The surface this binder covers runs from a helix, across a largely nonpolar loop, to the edge of a strand. It belongs to a putative quinol monooxygenase from Microbacteriaceae, and the binder is a 94-residue minibinder. All the structures and outcomes we will see are computed, by predicting each complex and assessing its interface, and none is measured.

Here is the target: MTYLLINKLTTQPGKRDEVTQILLTSGAAFDDQEACLMSLVSHDTNEDDVVWVQDVWTDRAAHERAMADPRMQEYVRAAIPLLAGMPEQHEIVVAGGKIPFDLG

And here is the starting design: GLSEEGLEASLEYLARLAAADPERAEAVFQQQFRLNRDDPEFANQQWQVFRAALIIVESKSPEAKRQAAERLREVLGNLPEGFADRILEALREN

Co-folded model of the target and the binder:
Amino acid sequence: MTYLLINKLTTQPGKRDEVTQILLTSGAAFDDQEACLMSLVSHDTNEDDVVWVQDVWTDRAAHERAMADPRMQEYVRAAIPLLAGMPEQHEIVVAGGKIPFDLG
Amino acid sequence: GLSEEGLEASLEYLARLAAADPERAEAVFQQQFRLNRDDPEFANQQWQVFRAALIIVESKSPEAKRQAAERLREVLGNLPEGFADRILEALREN
């Protein structure tokens, strides 16, 4: 099953750019990871302290392994102090669409 | 749900682990976060304990540590008096 993870992160005031950089740096560190099909970091158009992260994974276990990687854990620990609250996470299955990857 | 004593034990364990071994604490936290999606209050308490641990153990800013401690007291305010202070003392012993 191809999974799309949608995360809404609300940052401390003035910390959106720093959180964005952490997220982009962690994504680039894993660019050759075949199980991550797409990763987008987006700024909310209306809320200055909101970042959206959308990741597509070939399967849930691959995502869990990536989150357990000590290198990824360092980025997560760096970001958490800069957040205002617990991220809102939605996990959904990709049914299709105009996409830059093949459904498995 | 969890008994009040079971909830307190889980939060204290996470705090002590985060102070001693942040990588292991993060792995435990992530697993628990997914397992506790049906209990959002407890998930938020775990998240806030872990956040406070990262700030209090690693930050060089006394103001950041003070704010984290205040936030943790607010989040744990529905637990018996003194519990949040016990968590904070455990974090500062690192």

The binder's second helix reaches target Q73, V76, R77, M86 and E91, while its third lies along the target stretch from R77 to P87. Every edit is to the binder, and each variant is built on the best design so far, which we call the reference.

We begin in the second helix with E23S, where the glutamate only grazes target Q73 and R77. In the modelled complex, this is an affinity-neutral change, so the reference stays. Serine grazes the same residues, suggesting that the negative charge contributes little.

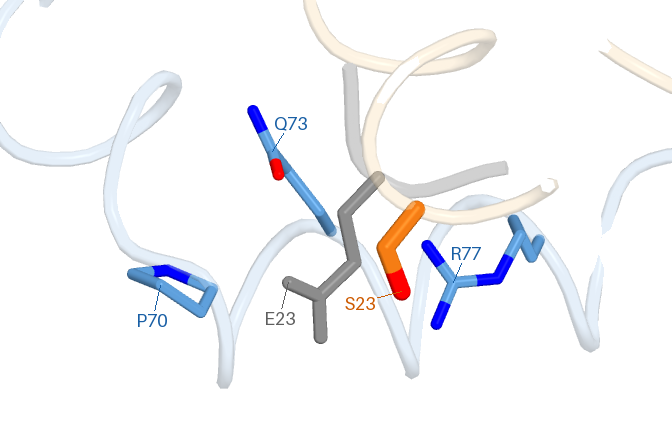
E23S near target P70, Q73 and R77, with the old side chain in gray, the new one in orange and target residues in blue. Each close-up shows one of several predicted models, with close polar atoms joined by dashes; the discussion ignores those that don't recur across predictions.

E23K reverses the charge of that same glutamate. We would expect this variant to bind about as tightly as the reference, which we keep. Lysine just brushes target R77, and is probably too exposed for repulsion to matter.

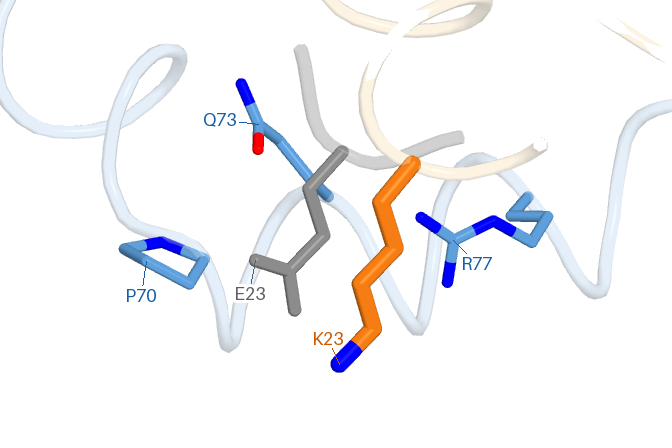
E23K near target P70, Q73 and R77.

Now we pair E23N with W47F, in the third helix, where tryptophan rests against target I80, L83, G85, M86 and P87. This variant is predicted to bind more strongly, and it becomes the reference. N23 hydrogen-bonds to target R77, and F47 keeps the tryptophan's partners except P87. Binder F29 gains target M86 and binder Q48 bonds to the backbone of target A84, although binder R37 loses its salt bridge to target E91. The smaller ring may let the helices settle closer, but we cannot divide the credit.

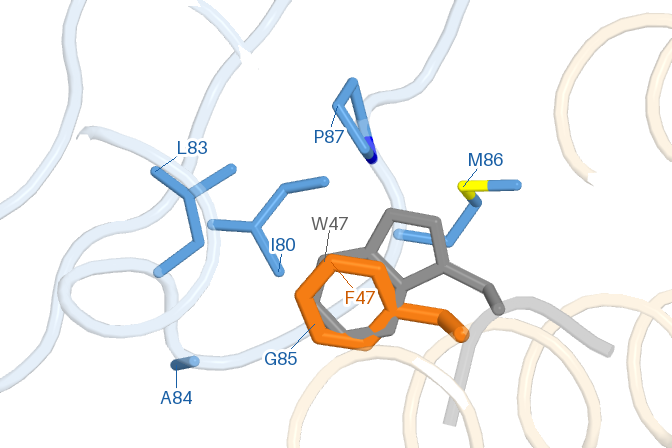
W47F among target I80, L83, A84, G85, M86 and P87.

Next come F33E and L54F. The phenylalanine touches target M86, and the leucine lies against target R77, I80 and P81. Affinity is estimated to be far lower, and we drop both edits. No reliable complex emerges. A charge beside methionine or an oversized ring at 54 could each be responsible.

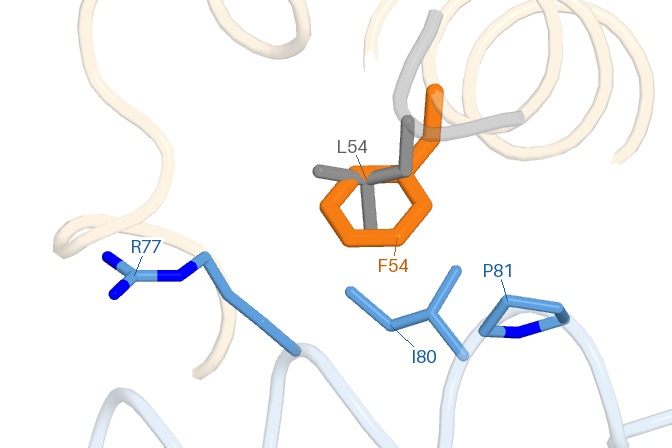
L54F beside target R77, I80 and P81.

E26V replaces a second-helix glutamate that lies against target Q73, V76 and R77 and forms a salt bridge with the arginine. The change is predicted to enhance affinity, and we carry it forward. Valine keeps those neighbours, while binder E58 now makes a salt bridge to target R77. Binder F29 also reaches target I80, and binder R51 reaches target Q12. A compact nonpolar group seems to suit the spot beside target V76.

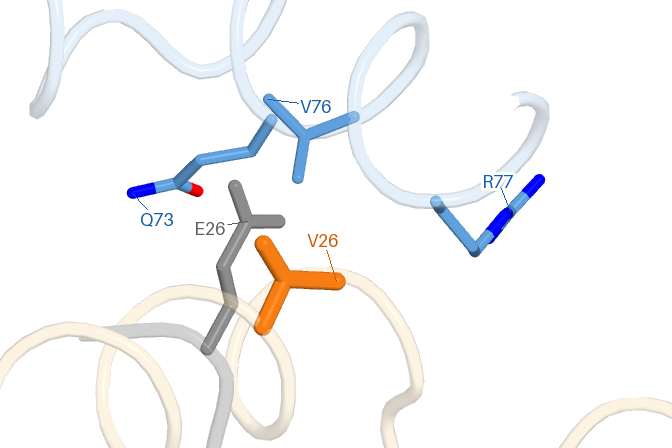
E26V against target Q73, V76 and R77.

A43G trims a third-helix alanine that only skims target M86. One would expect much weaker binding, so the reference stands. The model finds no convincing pose. So faint a contact hardly explains that, though glycine may loosen the helix here.

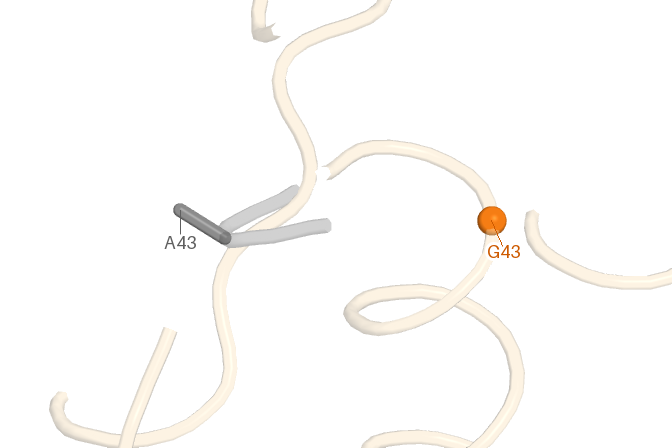
A43G laid onto the earlier design's pose, with no target residue close enough to draw.

Take R37N with R51Y. Binder R37 now only brushes target Q89, whereas R51 contacts target Q12, I80 and P81 and hydrogen-bonds to the backbone of P81 and L83. Predicted binding is far weaker, and neither edit stays. The binder's placement becomes uncertain. Tyrosine is unlikely to reproduce arginine's backbone bonds, but we have not tested it alone.

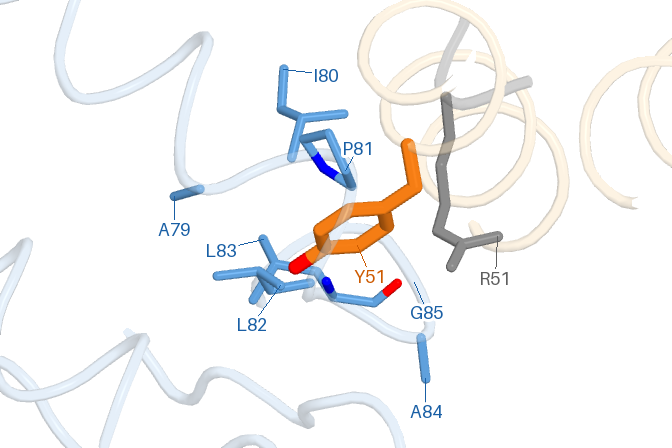
R51Y laid onto the earlier design's pose, beside target A79 through G85.

Here N36L accompanies A43G. The asparagine, in the second helix, has no lasting target contact, and the alanine skims target M86. Estimated affinity is higher, and both edits enter the reference. L36 now leans on target M86, while G43 remains marginal. Binder F33 gains target P87, and binder R34 meets target R60 despite their like charges. Binder F29 and L54 lose target I80 and P81, respectively. Since A43G alone fared so poorly, leucine appears to make the difference, probably by covering the methionine.

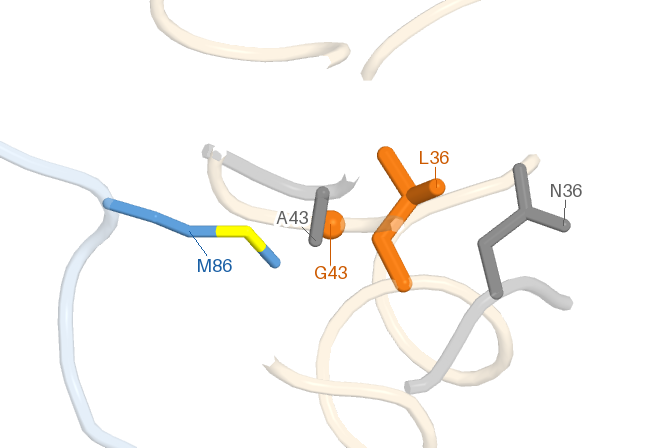
N36L and A43G with target M86.

V26A and L36K alter the valine against target Q73, V76 and R77, and the leucine on target M86. In the model, affinity falls sharply, so we keep the reference. Alanine scarcely reaches target Q73 and V76, lysine finds no stable partner, and binder R34 loses target R60 and its salt bridge to target E64. Both edits give up nonpolar contact, a plausible shared cause.

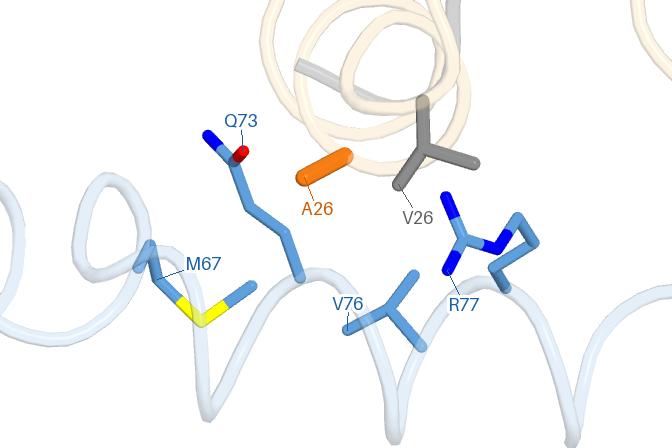
V26A near target M67, Q73, V76 and R77.

With F47P and L54Q, we change the ring on target I80, L83, G85 and M86, and the leucine on target I80. We would expect this variant to bind far more weakly, and we set it aside. It has no dependable pose. Proline tends to disrupt a helix, and glutamine is a polar partner for isoleucine, so either could be at fault.

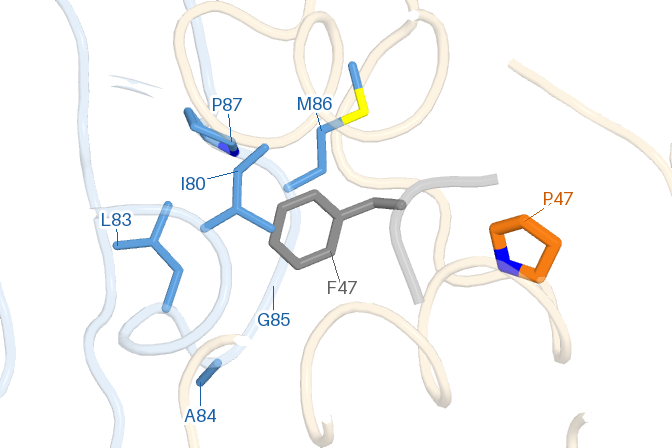
F47P laid onto the earlier design's pose, by target I80 and L83 through P87.

N23E and N44G replace the asparagine bonded to target R77 and a third-helix asparagine that grazes target G85 and M86. Binding is expected to be much weaker, and the reference holds. The complex cannot be placed with confidence. Position 23 has tolerated glutamate before, so suspicion falls on a second consecutive glycine in the helix.

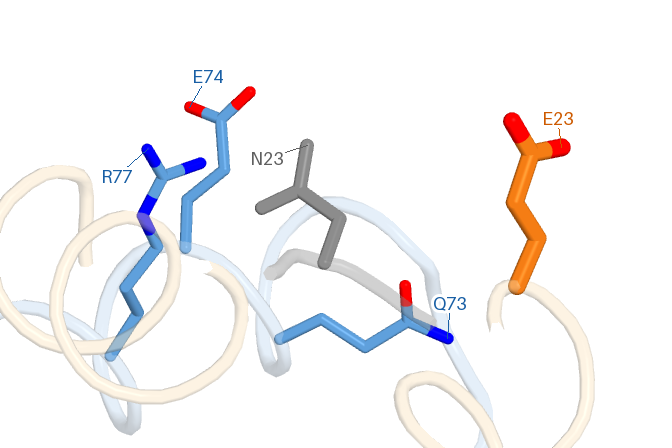
N23E laid onto the earlier design's pose, near target Q73, E74 and R77.

F47Y with R51K keeps each side chain in its chemical family. The phenylalanine covers target I80 and the loop, and the arginine bonds to the backbone of target P81 and L83. Affinity is estimated to be far lower, and both are discarded. No trustworthy arrangement appears. The added hydroxyl may lack room, or lysine may be unable to bridge those backbone groups.

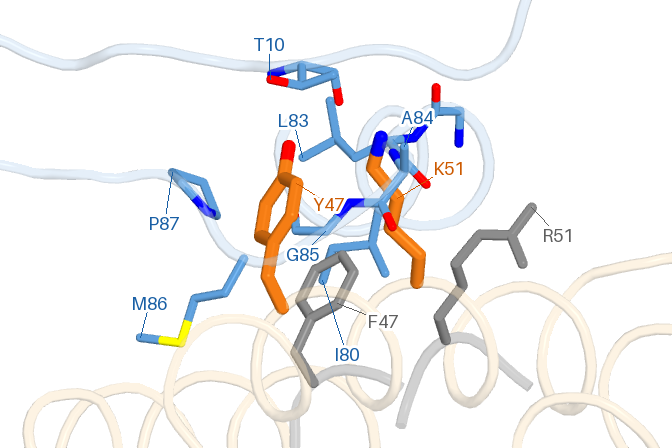
F47Y and R51K laid onto the earlier design's pose, near target T10, I80 and L82 through P87.

Q46V changes a third-helix glutamine with no consistent target contact. This is computed to be an affinity-enhancing change, and it joins the reference. Valine makes no steady contact either, but binder N44 now hydrogen-bonds to the backbone of target M86. The effect looks indirect, perhaps a shift in how the helix sits.

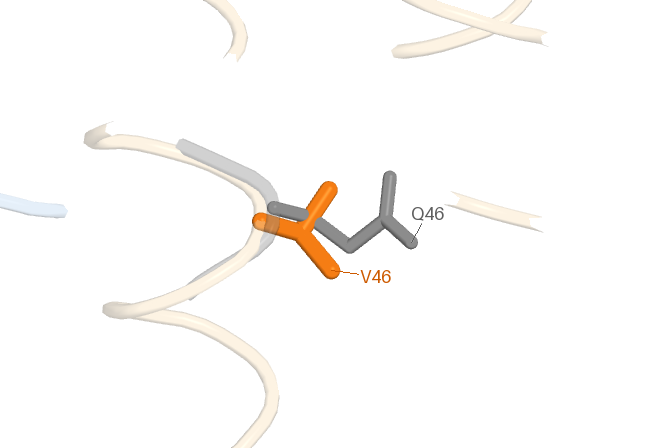
Q46V, with no target residue close enough to draw.

Now N23E comes alone, replacing the asparagine bonded to target R77. One would expect binding just as tight, and we retain asparagine. Glutamate forms a salt bridge with target R77 but sits near the like charge of target E74, and these may cancel. That also points to N44G as the trouble in the earlier pair.

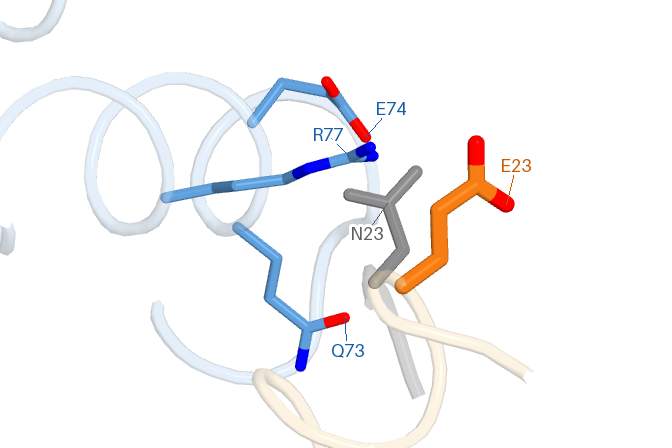
N23E near target Q73, E74 and R77.

Consider A27H with F47T. The second-helix alanine brushes target Q73, and the phenylalanine now spans target I80, L83, G85, M86 and P87. This variant is predicted to show far weaker binding, so the reference is unchanged. Histidine contacts target A68 and hydrogen-bonds to target Q73, but threonine retains only target G85 and M86. Binder F29, L36 and N44 also lose their hold on target M86. Losing the ring is the likelier cause, though it is not isolated.

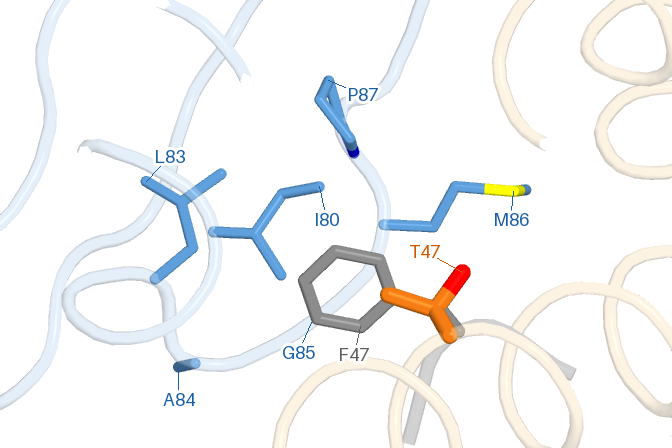
F47T beside target I80 and L83 through P87.

N23S and R51M replace the asparagine at target R77 and the arginine bonded to the backbone of target P81 and L83. The estimated affinity is much lower, and we keep neither. The model settles on no clear pose. Serine was tolerated at 23 earlier, so the likely culprit is methionine, whose side chain cannot donate those hydrogen bonds.

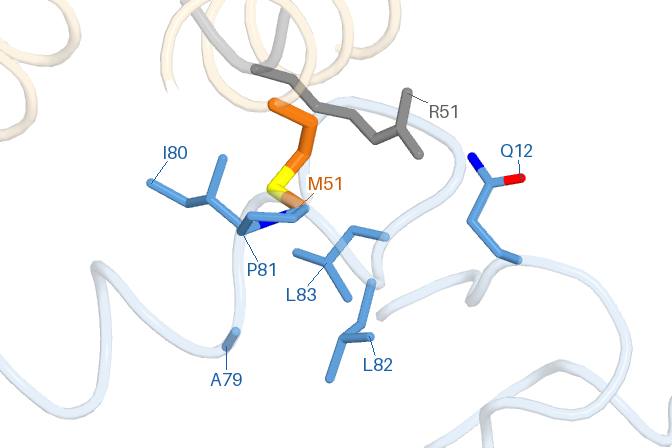
R51M laid onto the earlier design's pose, near target Q12 and A79 through L83.

F50Y adds a hydroxyl to a third-helix ring resting on target I80. The prediction is an affinity-reducing change, so phenylalanine stays. Tyrosine still touches target I80, and binder L54 gains target R77. These contacts don't explain the loss, though burying an unpaired hydroxyl might.

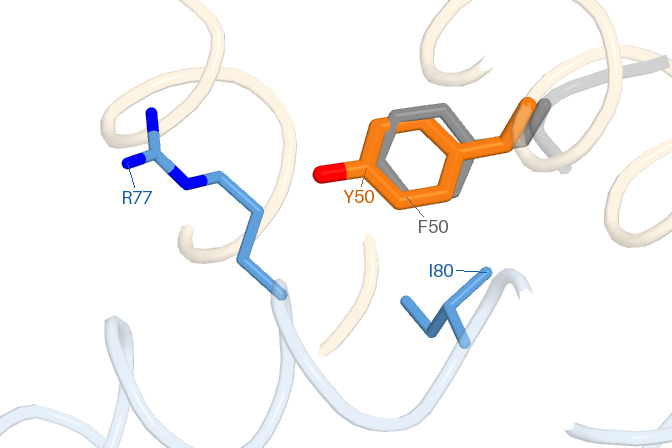
F50Y beside target R77 and I80.

F47N swaps the ring spanning target I80 and the loop for a small amide. We would expect far weaker binding, and the reference remains. There is no credible pose, probably because asparagine cannot cover this broad nonpolar patch.

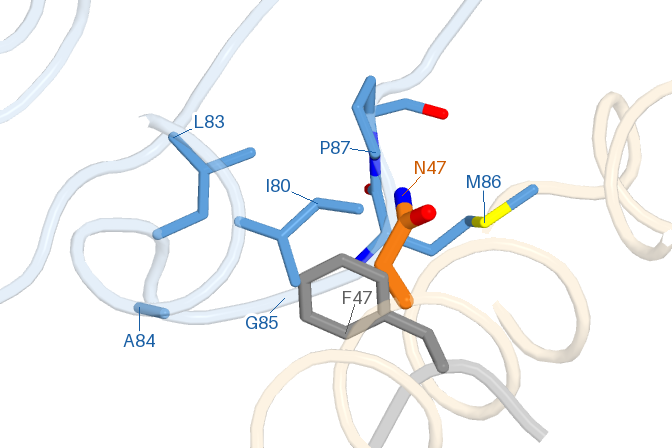
F47N laid onto the earlier design's pose, by target I80 and L83 through P87.

The best design overall carries E23N, E26V, N36L, A43G, Q46V and W47F. It is predicted to bind far better than the start, with a confidently modelled interface.

Its sequence is: GLSEEGLEASLEYLARLAAADPNRAVAVFQQQFRLLRDDPEFGNQVFQVFRAALIIVESKSPEAKRQAAERLREVLGNLPEGFADRILEALREN

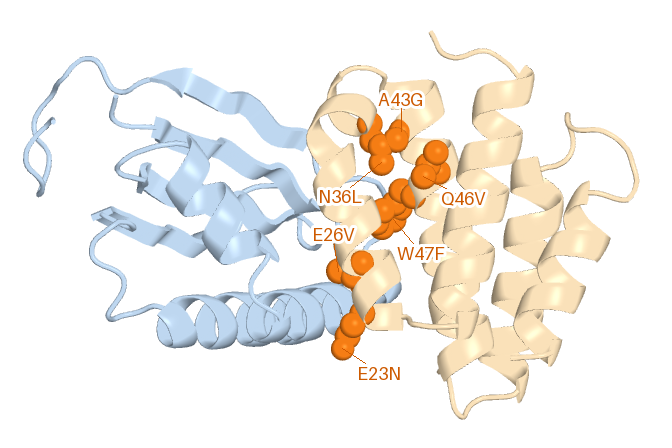
The whole final complex, with the target pale blue, the binder pale orange and side chains that differ from the start as orange spheres.

So what does this target want? The predictions favor nonpolar cover for target I80 and the loop around M86, supplied by phenylalanines at binder positions 47 and 50, supported by F29, F33, L36 and L54. They favor arginine at 51, bonding to the target backbone, and valine at 26 against target V76. Valine at 46 seems to help indirectly, with binder N44 bonding to the backbone of target M86. Around the rim, binder E58 pairs with target R77, and binder R34 and R37 with the target's glutamates, while position 23 is forgiving.

The predictions argue against a small or polar residue at 47, a hydroxyl at 50, and charges facing target M86. Every variant that replaced R51 fared badly, though each carried another edit. Glycine in the third helix also looks risky, and at 43 it was tolerated only alongside L36.